# Designing an antibody Fv against a Chitinophaga cold-shock protein

Target, a cold-shock protein from Chitinophaga: MRHAAPVSERYNGTIKWFNIIKGYGFITRDVDGLDLFVHFSDFDGLAGLFTHEGQRVSFEAEMGPKGLQARNVRRL

Starting Fv, numbered sequentially along each chain: VH: EVQLVESGGGLVQPGGSLRLSCSASGFTFRLSTMHWVRQVPGKGLVWISFTSYLGLRTAYADSVRGRFIISRDNAKNTLYLEMNNLRGEDTAVYYCARTFKDDDDWGQGTLVTVSS VL: DIQLTQSPDSLAVSLGERATINCKSSQSLLDPRINENDLNWYQQRPGQPPRLLIHWASTRASGVPDRFSGSGFGTDFTLTITSLQAEDVAIYYCQQDKNIVYTFGQGTKLEIK

Predicted starting complex, target first:
């Protein structure tokens, strides 16, 4: 059973790719090079609406049903 | 509660034009990818067009490209389909649909009949 | 265009039993960038609009009972409904959103025997 932390550590990373049609993509995390799933609804504010490959971001990470996912994503 | 309500369907002659509307509520419309899908009565579903969130991308099925124009008015929470040069094969129930994460929502549809 | 072919075209299954519906794609639906297949399943009950059941071949949509499950990879996919209930009478469609133009299978009609 997965336990979510109330407030988690933030990481930096780079948008690997983002599908503007479906509204999701992946972030490559700086500290370990792992890829995390991101949906545009998990961006803080409007930043996700103009997301592109190579955009620098900060985010929280959590384990979802299909693997690591990013939350509270902000552009850097 | 999400609601999508299509309107503007009706009877039209071949070669005619019609504009469909889809009024949306219960979600942040400007952040949703919106679709038109049609269904000939008694037949299967056929995707027609989408417009991505904010209208950043649009695309059309080959059968309607150049005749139909999808648009959205994010201030009015309304999706549109302008249908021109209508043909008998365009007779169908037209649904608007929303995609969001692992959900979608559909309207009840509006019937378009193209007949002389 | 990617064509989707469902089998059977129709089936009748007794209440409480298991129904199996297949979908075959003319091209692989795997997106290797996310290691997911872009195959969705929809339910359309008589007189109603479609309802999403499954996306990414095996992930249930919100509010879908776990008697509905999806499986498959590449070109071959299966929707399974266990413990069939009266409200499951519907037409089921597979649908791909890997490539524009998006396409649906021809549908499979499920009835209670």
């Amino acid at each position: 059973m997965r336990h979510a932390a109330p407030v988690s550590e933030r990481y930096n990373g780079t948008i690997k790719w983002f599908n503007i049609i479906k509204g999701y993509g992946f972030i490559t995390r700086d500290v370990d090079g792992l890829d995390l799933f991101v949906h545009f609804s998990d961006f803080d504010g409007l930043a996700g609406l103009f997301t592109h490959e190579g955009q620098r971001v900060s985010f929280e990470a959590e384990m979802g049903p299909k693997g690591l996912q990013a939350r509270n994503v902000r552009r850097l | 509660e999400v609601q999508l309500v299509e309107s503007g369907g009706g009877l039209v002659q071949p070669g005619g034009s019609l504009r469909l509307s889809c009024s949306a509520s219960g979600f942040t419309f400007r952040l949703s990818t919106m679709h038109w899908v049609r269904q000939v009565p008694g037949k299967g579903l056929v995707w027609i067009s989408f417009t991505s969130y904010l209208g950043l991308r649009t695309a059309y099925a080959d059968s309607v490209r150049g005749r139909f124009i999808i648009s959205r008015d994010n201030a009015k929470n309304t999706l549109y389909l302008e249908m021109n040069n209508l043909r008998g094969e365009d007779t169908a129930v037209y649904y608007c649909a929303r995609t969001f994460k692992d959900d979608d929502d559909w309207g009840q549809g509006t019937l378009v009949t193209v007949s002389s | 265009d990617i064509q989707l072919t469902q089998s059977p075209d129709s089936l009748a299954v007794s209440l409480g039993e298991r129904a199996t519906i297949n979908c075959k794609s003319s091209q692989s639906l795997l997106d290797p960038r996310i290691n997911e297949n872009d195959l969705n399943w929809y339910q359309q009950r008589p007189g109603q609009p479609p309802r999403l059941l499954i996306h990414w071949a095996s992930t249930r949509a919100s509010g879908v009972p776990d008697r509905f499950s999806g499986s498959g990879f590449g070109t071959d996919f299966t929707l399974t409904i266990t413990s069939l209930q009266a409200e499951d009478v519907a037409i089921y469609y597979c649908q791909q959103d890997k490539n524009i133009v998006y396409t649906f299978g021809q549908g499979t009609k499920l009835e209670i025997k």

All structures and binding effects here are model predictions, not experimental findings.

## 1. Light T59->S

Problem: Is light T59->S, in CDR-L2, likely to hurt the interaction with the target?

Solution: No, the predicted interaction stays about the same. Threonine only grazes target K66, and serine does likewise, so the deleted methyl group seems to contribute little. The starting design remains the parent.

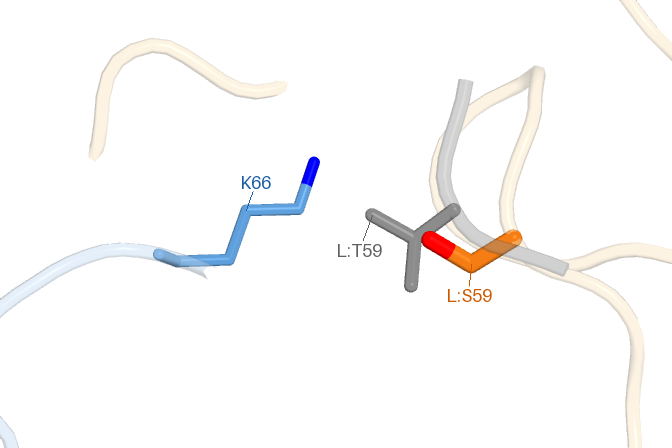
Light T59->S beside target K66, with the old side chain gray, the new one orange and the target's residues blue. In every panel, a dashed line is a polar contact in that particular model; the text goes by what most predictions agree on, which may be fewer bonds.

## 2. Heavy L31->F and R57->L

Problem: If we make heavy L31->F in CDR-H1 and heavy R57->L in CDR-H2, do we lose affinity?

Solution: No, predicted affinity is roughly kept. F31 retains leucine's contacts with target F40 and L49 and adds L46. L57 touches target I21 as well as the I20 that arginine reaches. This extra hydrophobic contact brings no clear benefit, and the parent stays.

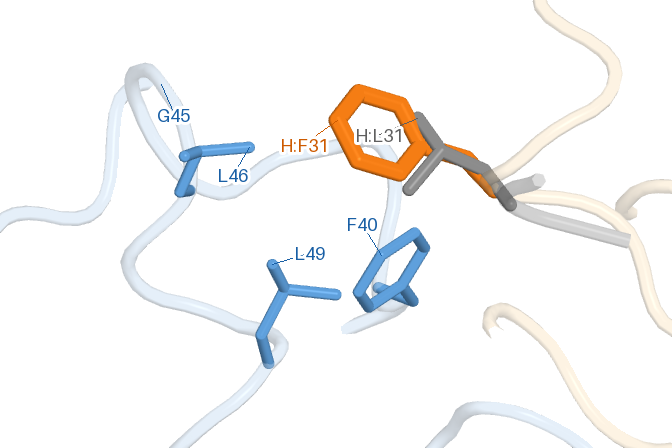
Heavy L31->F with target F40, L46 and L49.

## 3. Heavy K101->M and light D97->E

Problem: Would a mutant with heavy K101->M in CDR-H3 and light D97->E in CDR-L3 bind better or worse than the parent?

Solution: Neither; it is predicted to bind about the same. Methionine gives up lysine's salt bridge to target D42, keeps H39 and adds F37. Glutamate preserves the backbone hydrogen bond to target K22 but loses aspartate's packing and salt bridge there. Perhaps these ion pairs are worth little, or the new packing compensates. Neither mutation is kept.

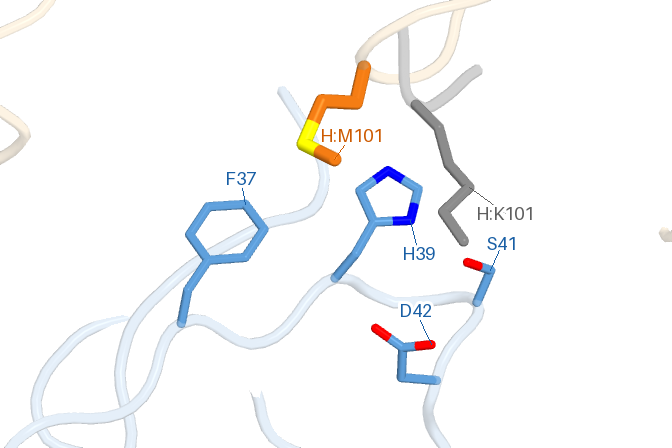
Heavy K101->M with target F37, H39 and D42.

## 4. Heavy L54->G and D104->N

Problem: Should heavy L54->G in CDR-H2, together with heavy D104->N in CDR-H3, be considered a gain-of-binding mutant?

Solution: Yes, it gains predicted binding. Leucine rests on target L49 and F50, whereas glycine merely brushes L49. Position 104 has no lasting target contact in either form. Heavy Y53 acquires a hydrogen bond to the backbone of target I20, while heavy T33 loses its bond to the backbone of target I21.

Glycine's flexibility may let the loop settle differently, but the removal of a negative charge at 104 could also matter. Both mutations enter the new parent.

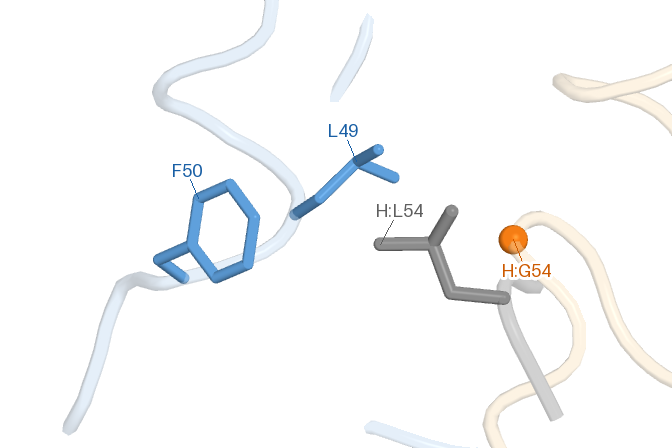
Heavy L54->G with target L49 and F50.

## 5. Heavy L56->M and light Y102->F

Problem: Are heavy L56->M in CDR-H2 and light Y102->F in CDR-L3 likely to harm the interaction?

Solution: Yes, the pair is predicted to hurt it. L56 skims target I20 and L49, while M56 skims target L49 and F50. Light 102 stays at the fringe of target I21 with or without its hydroxyl. Such faint contacts do not explain the loss, and we keep the parent.

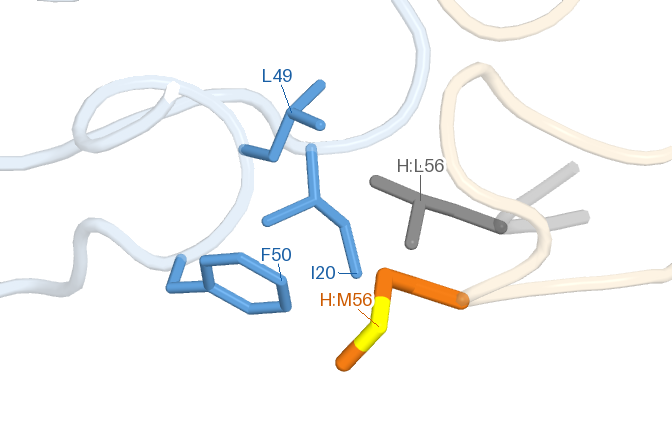
Heavy L56->M with target I20, L49 and F50.

## 6. Heavy R30->I and light I34->V

Problem: Do heavy R30->I in CDR-H1 and light I34->V in CDR-L1 cost us affinity?

Solution: No, we gain predicted affinity. Position 30 trades a glancing contact with target L46 for one with L49, and heavy L31 stops packing against that residue. The smaller valine still lies against target W17 and Y24. Replacing a charge near two leucines may be favorable, but the contacts offer no clear cause. Both mutations are carried forward.

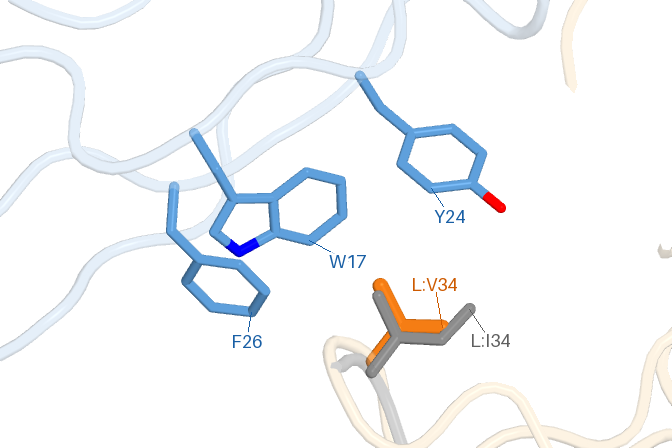
Light I34->V with target W17, Y24 and F26.

## 7. Heavy Y53->M

Problem: Would heavy Y53->M, in CDR-H2, bind better or worse than the parent?

Solution: Worse, by prediction. Tyrosine packs against target I20, G23, F40 and L49 and hydrogen-bonds to the I20 backbone. Methionine keeps the three hydrophobic partners but loses G23 and the bond. New contacts from heavy L31 and T33 do not make up the difference. The site appears to favor a rigid ring with a polar tip, so Y53 stays.

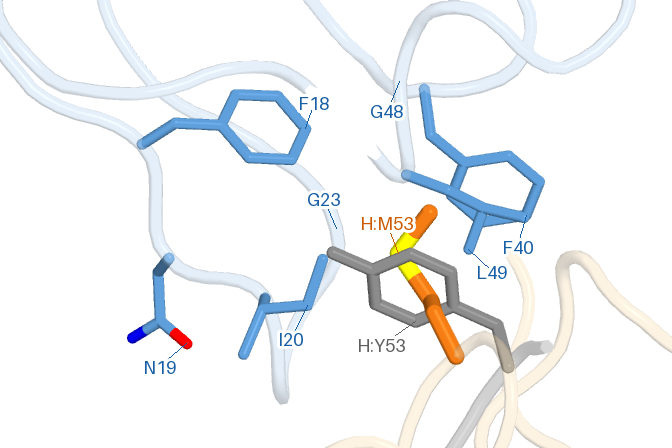
Heavy Y53->M with target I20, G23, F40 and L49.

## 8. Heavy S52->L

Problem: Does heavy S52->L, in CDR-H2, count as a gain-of-binding mutation?

Solution: Yes, it gains binding in the model. Serine hardly reaches target I20 and I21, whereas leucine packs against both, and heavy L56 now settles on I20 too. A branched aliphatic side chain probably helps by burying these two loop isoleucines. This mutant becomes the parent.

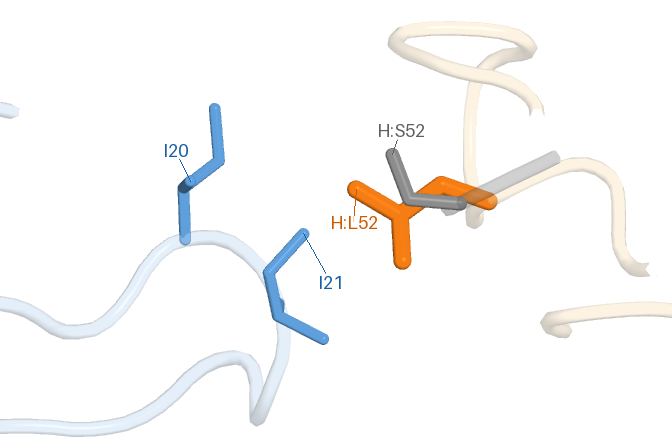
Heavy S52->L with target I20 and I21.

## 9. Heavy L56->M and light Y102->F

Problem: With heavy L52 in place, are heavy L56->M and light Y102->F likely to hurt the interaction?

Solution: Yes, they are again predicted to hurt it. Methionine packs on target I20 just as leucine now does, while F102 loses tyrosine's faint touch on target I21. The pair is unfavorable in two backgrounds, though we cannot say which mutation is responsible. The parent stands.

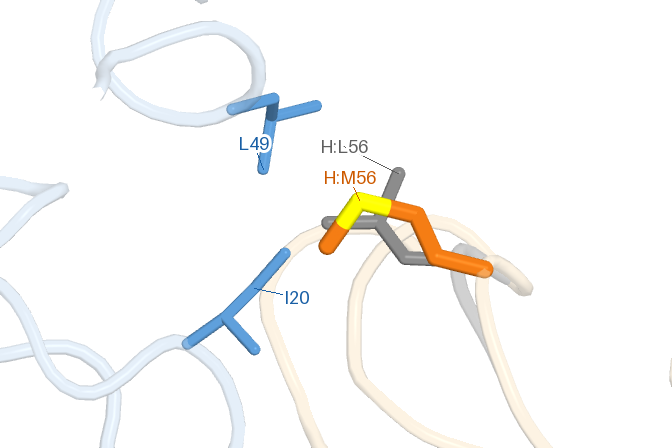
Heavy L56->M with target I20 and L49.

## 10. Heavy Y53->F and light I100->V

Problem: If we make heavy Y53->F and, in CDR-L3, light I100->V, do we lose affinity?

Solution: Yes, predicted affinity falls. Phenylalanine keeps target G23, F40 and L49, but with the hydroxyl gone it neither bonds to nor packs against I20. Heavy L56 leaves I20 as well, and light V100 loses isoleucine's contact with target I21. Both mutations loosen the hold on the same loop, so either may contribute. We keep neither.

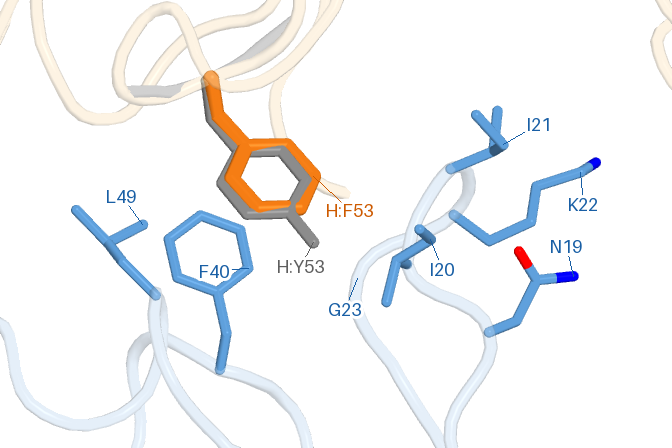
Heavy Y53->F with target I20, G23, F40 and L49.

## 11. Heavy L52->F

Problem: Would heavy L52->F bind better or worse than the parent?

Solution: Far worse, according to the model. Phenylalanine contacts target I20 and I21 as leucine does, but heavy L56 comes off I20. That alone hardly explains so large a drop; the broad ring may fit poorly where leucine fits well. L52 is retained.

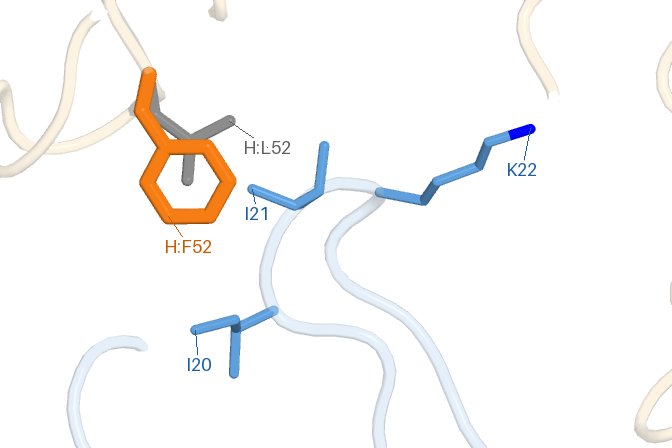
Heavy L52->F with target I20 and I21.

## 12. Heavy G54->F and R57->F

Problem: Should heavy G54->F with heavy R57->F be considered a gain-of-binding mutant?

Solution: No, predicted binding is about neutral. F54 covers target L46 and L49, where glycine only brushes L49, and position 57 shifts from target I20 to I21. Meanwhile light T59 gains packing on target K66 and heavy F100 loses target F40. The changes may offset one another, and 54 evidently can hold more than glycine. The parent is unchanged.

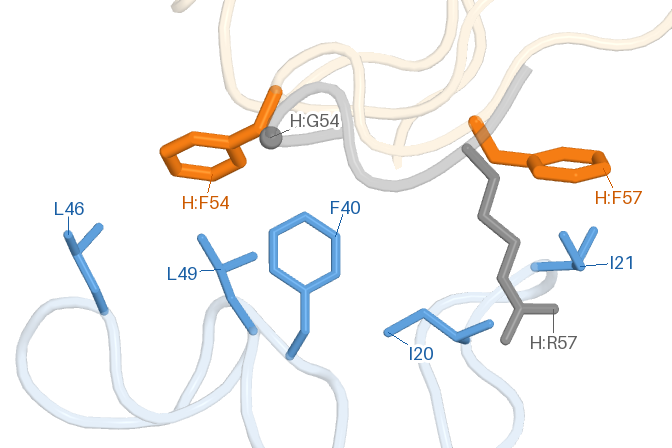
Heavy G54->F and R57->F with target I20, I21, L46 and L49.

## 13. Heavy Y53->N and light K98->T

Problem: Are heavy Y53->N and, in CDR-L3, light K98->T likely to damage the interaction?

Solution: Yes, the predicted damage is large. Asparagine keeps target F40 and L49 but loses G23, I20 and the hydrogen bond. Heavy L56 also leaves target I20, and heavy F100 leaves target H39. Light 98 only grazes target K22 before and after, which makes Y53->N the likelier cause, although it is not isolated here. Both mutations are dropped.

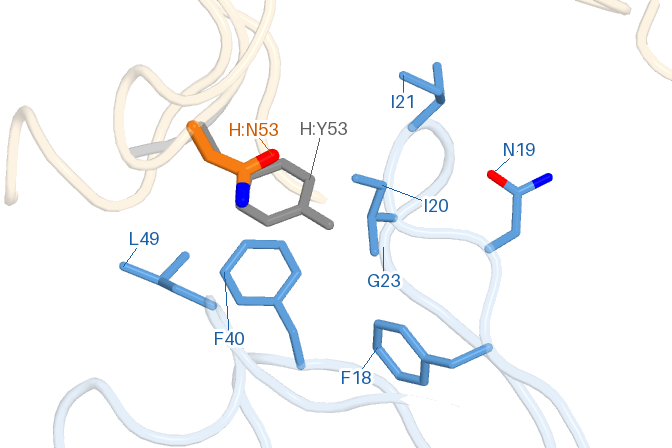
Heavy Y53->N with target I20, G23, F40 and L49.

## 14. Heavy R57->Y

Problem: If we make heavy R57->Y, does affinity fall?

Solution: No, predicted affinity holds about steady. Arginine lies against target I20 and tyrosine against I21, an apparently even exchange. Together with the neutral mutants carrying leucine or phenylalanine here, this suggests a tolerant position. R57 remains.

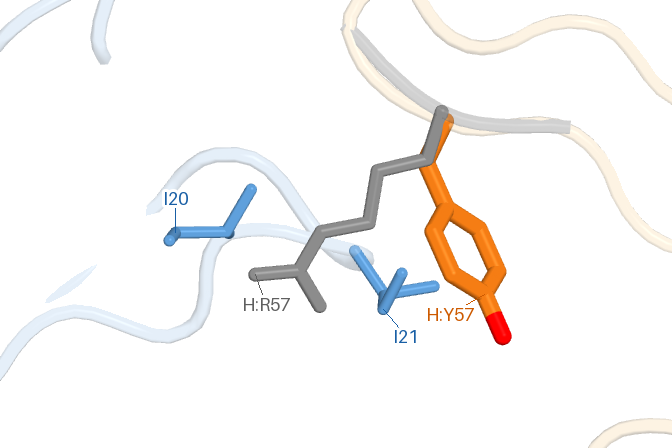
Heavy R57->Y with target I20 and I21.

## 15. Heavy L52->D and Y53->S

Problem: Would the mutant with heavy L52->D and Y53->S bind better or worse than the parent?

Solution: Far worse, the model predicts. D52 keeps target I21 but loses I20. Of tyrosine's partners, S53 keeps only target F40, and the hydrogen bond disappears. Heavy L56 also lets go of I20. A carboxylate beside an isoleucine and the space left by the ring are both plausible costs, which added CDR-H1 contacts fail to offset. The parent stays.

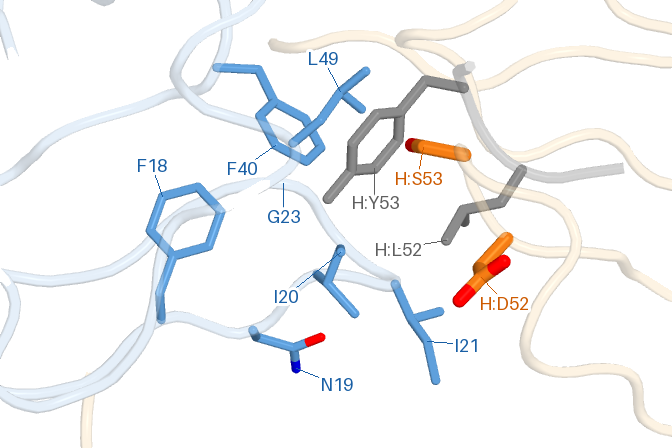
Heavy L52->D and Y53->S with target I20, I21, G23, F40 and L49.

## 16. Heavy G54->I and light Y102->L

Problem: Is heavy G54->I with light Y102->L a gain-of-binding mutant?

Solution: No, it loses predicted binding. Isoleucine meets target L49 more fully than glycine does, while light L102 loses tyrosine's slight contact with target I21. Heavy F50 comes off target I21, and heavy F100 off target F40. Since phenylalanine at 54 is tolerated in mutant 12, size alone is an unlikely cause; isoleucine's branching or the loss of Y102 may be responsible. Neither mutation is adopted.

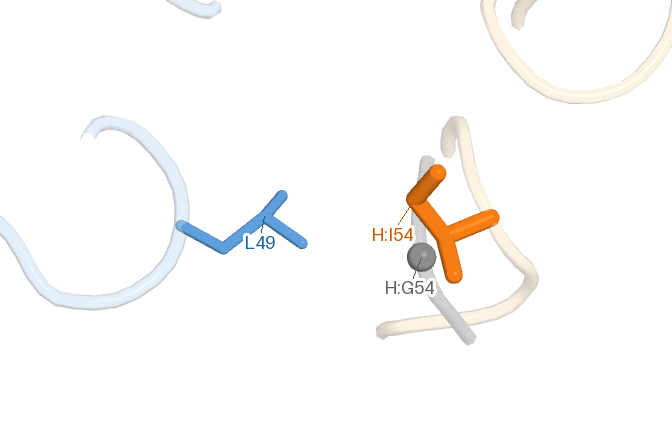
Heavy G54->I with target L49.

## 17. Heavy L31->F

Problem: Is heavy L31->F on its own likely to hurt the interaction?

Solution: No, the predicted interaction is about the same. Leucine now packs only on target F40, and phenylalanine adds S41 and L46. As in mutant 2, wider contact here yields no clear gain, so L31 stays.

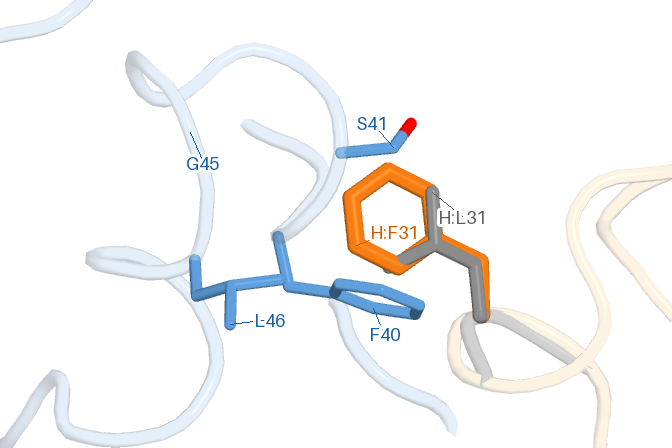
Heavy L31->F with target F40, S41 and L46.

## What this target wants from a binder

The best design is mutant 8, which carries heavy R30->I, S52->L, L54->G and D104->N, plus light I34->V. Its interface is modelled with confidence, and its predicted binding is far better than that of the starting design.

Final sequence: VH: EVQLVESGGGLVQPGGSLRLSCSASGFTFILSTMHWVRQVPGKGLVWISFTLYGGLRTAYADSVRGRFIISRDNAKNTLYLEMNNLRGEDTAVYYCARTFKDDNDWGQGTLVTVSS VL: DIQLTQSPDSLAVSLGERATINCKSSQSLLDPRVNENDLNWYQQRPGQPPRLLIHWASTRASGVPDRFSGSGFGTDFTLTITSLQAEDVAIYYCQQDKNIVYTFGQGTKLEIK

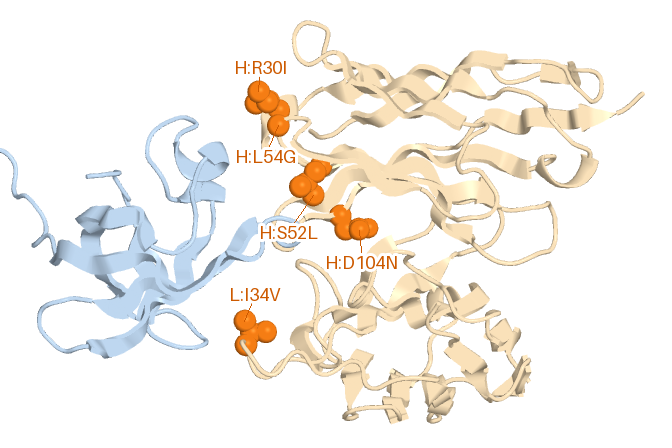
The whole final complex, with the target pale blue, the binder pale orange and side chains that differ from the start as orange spheres.

The predictions favor a close hydrophobic fit around target I20 and I21. Heavy 52 does best with leucine, which outperforms both serine and phenylalanine. Heavy 53 does best with tyrosine, whose ring reaches target F40 and L49 while its hydroxyl appears to supply the bond to the I20 backbone. Heavy F50, L56 and R57 and light I100 complete the packing around the two isoleucines.

Elsewhere, heavy F100 and K101 lie against target H39, and light R33, V34 and W56 together cover target W17 and Y24. Acidic light E36 pairs with target K66, and light D38 and D97 with target K22. Most of these positions are never varied, so their importance is inferred from contacts.

The predictions argue against replacing heavy Y53 or putting a ring or, probably, a charge at heavy 52. Light Y102 is also best left alone, since every mutant that changes it fares worse, though always alongside another mutation. Heavy 31 and 57 and light 59 tolerate the substitutions tried, but added contact at heavy 31 or 57 brings no clear predicted gain.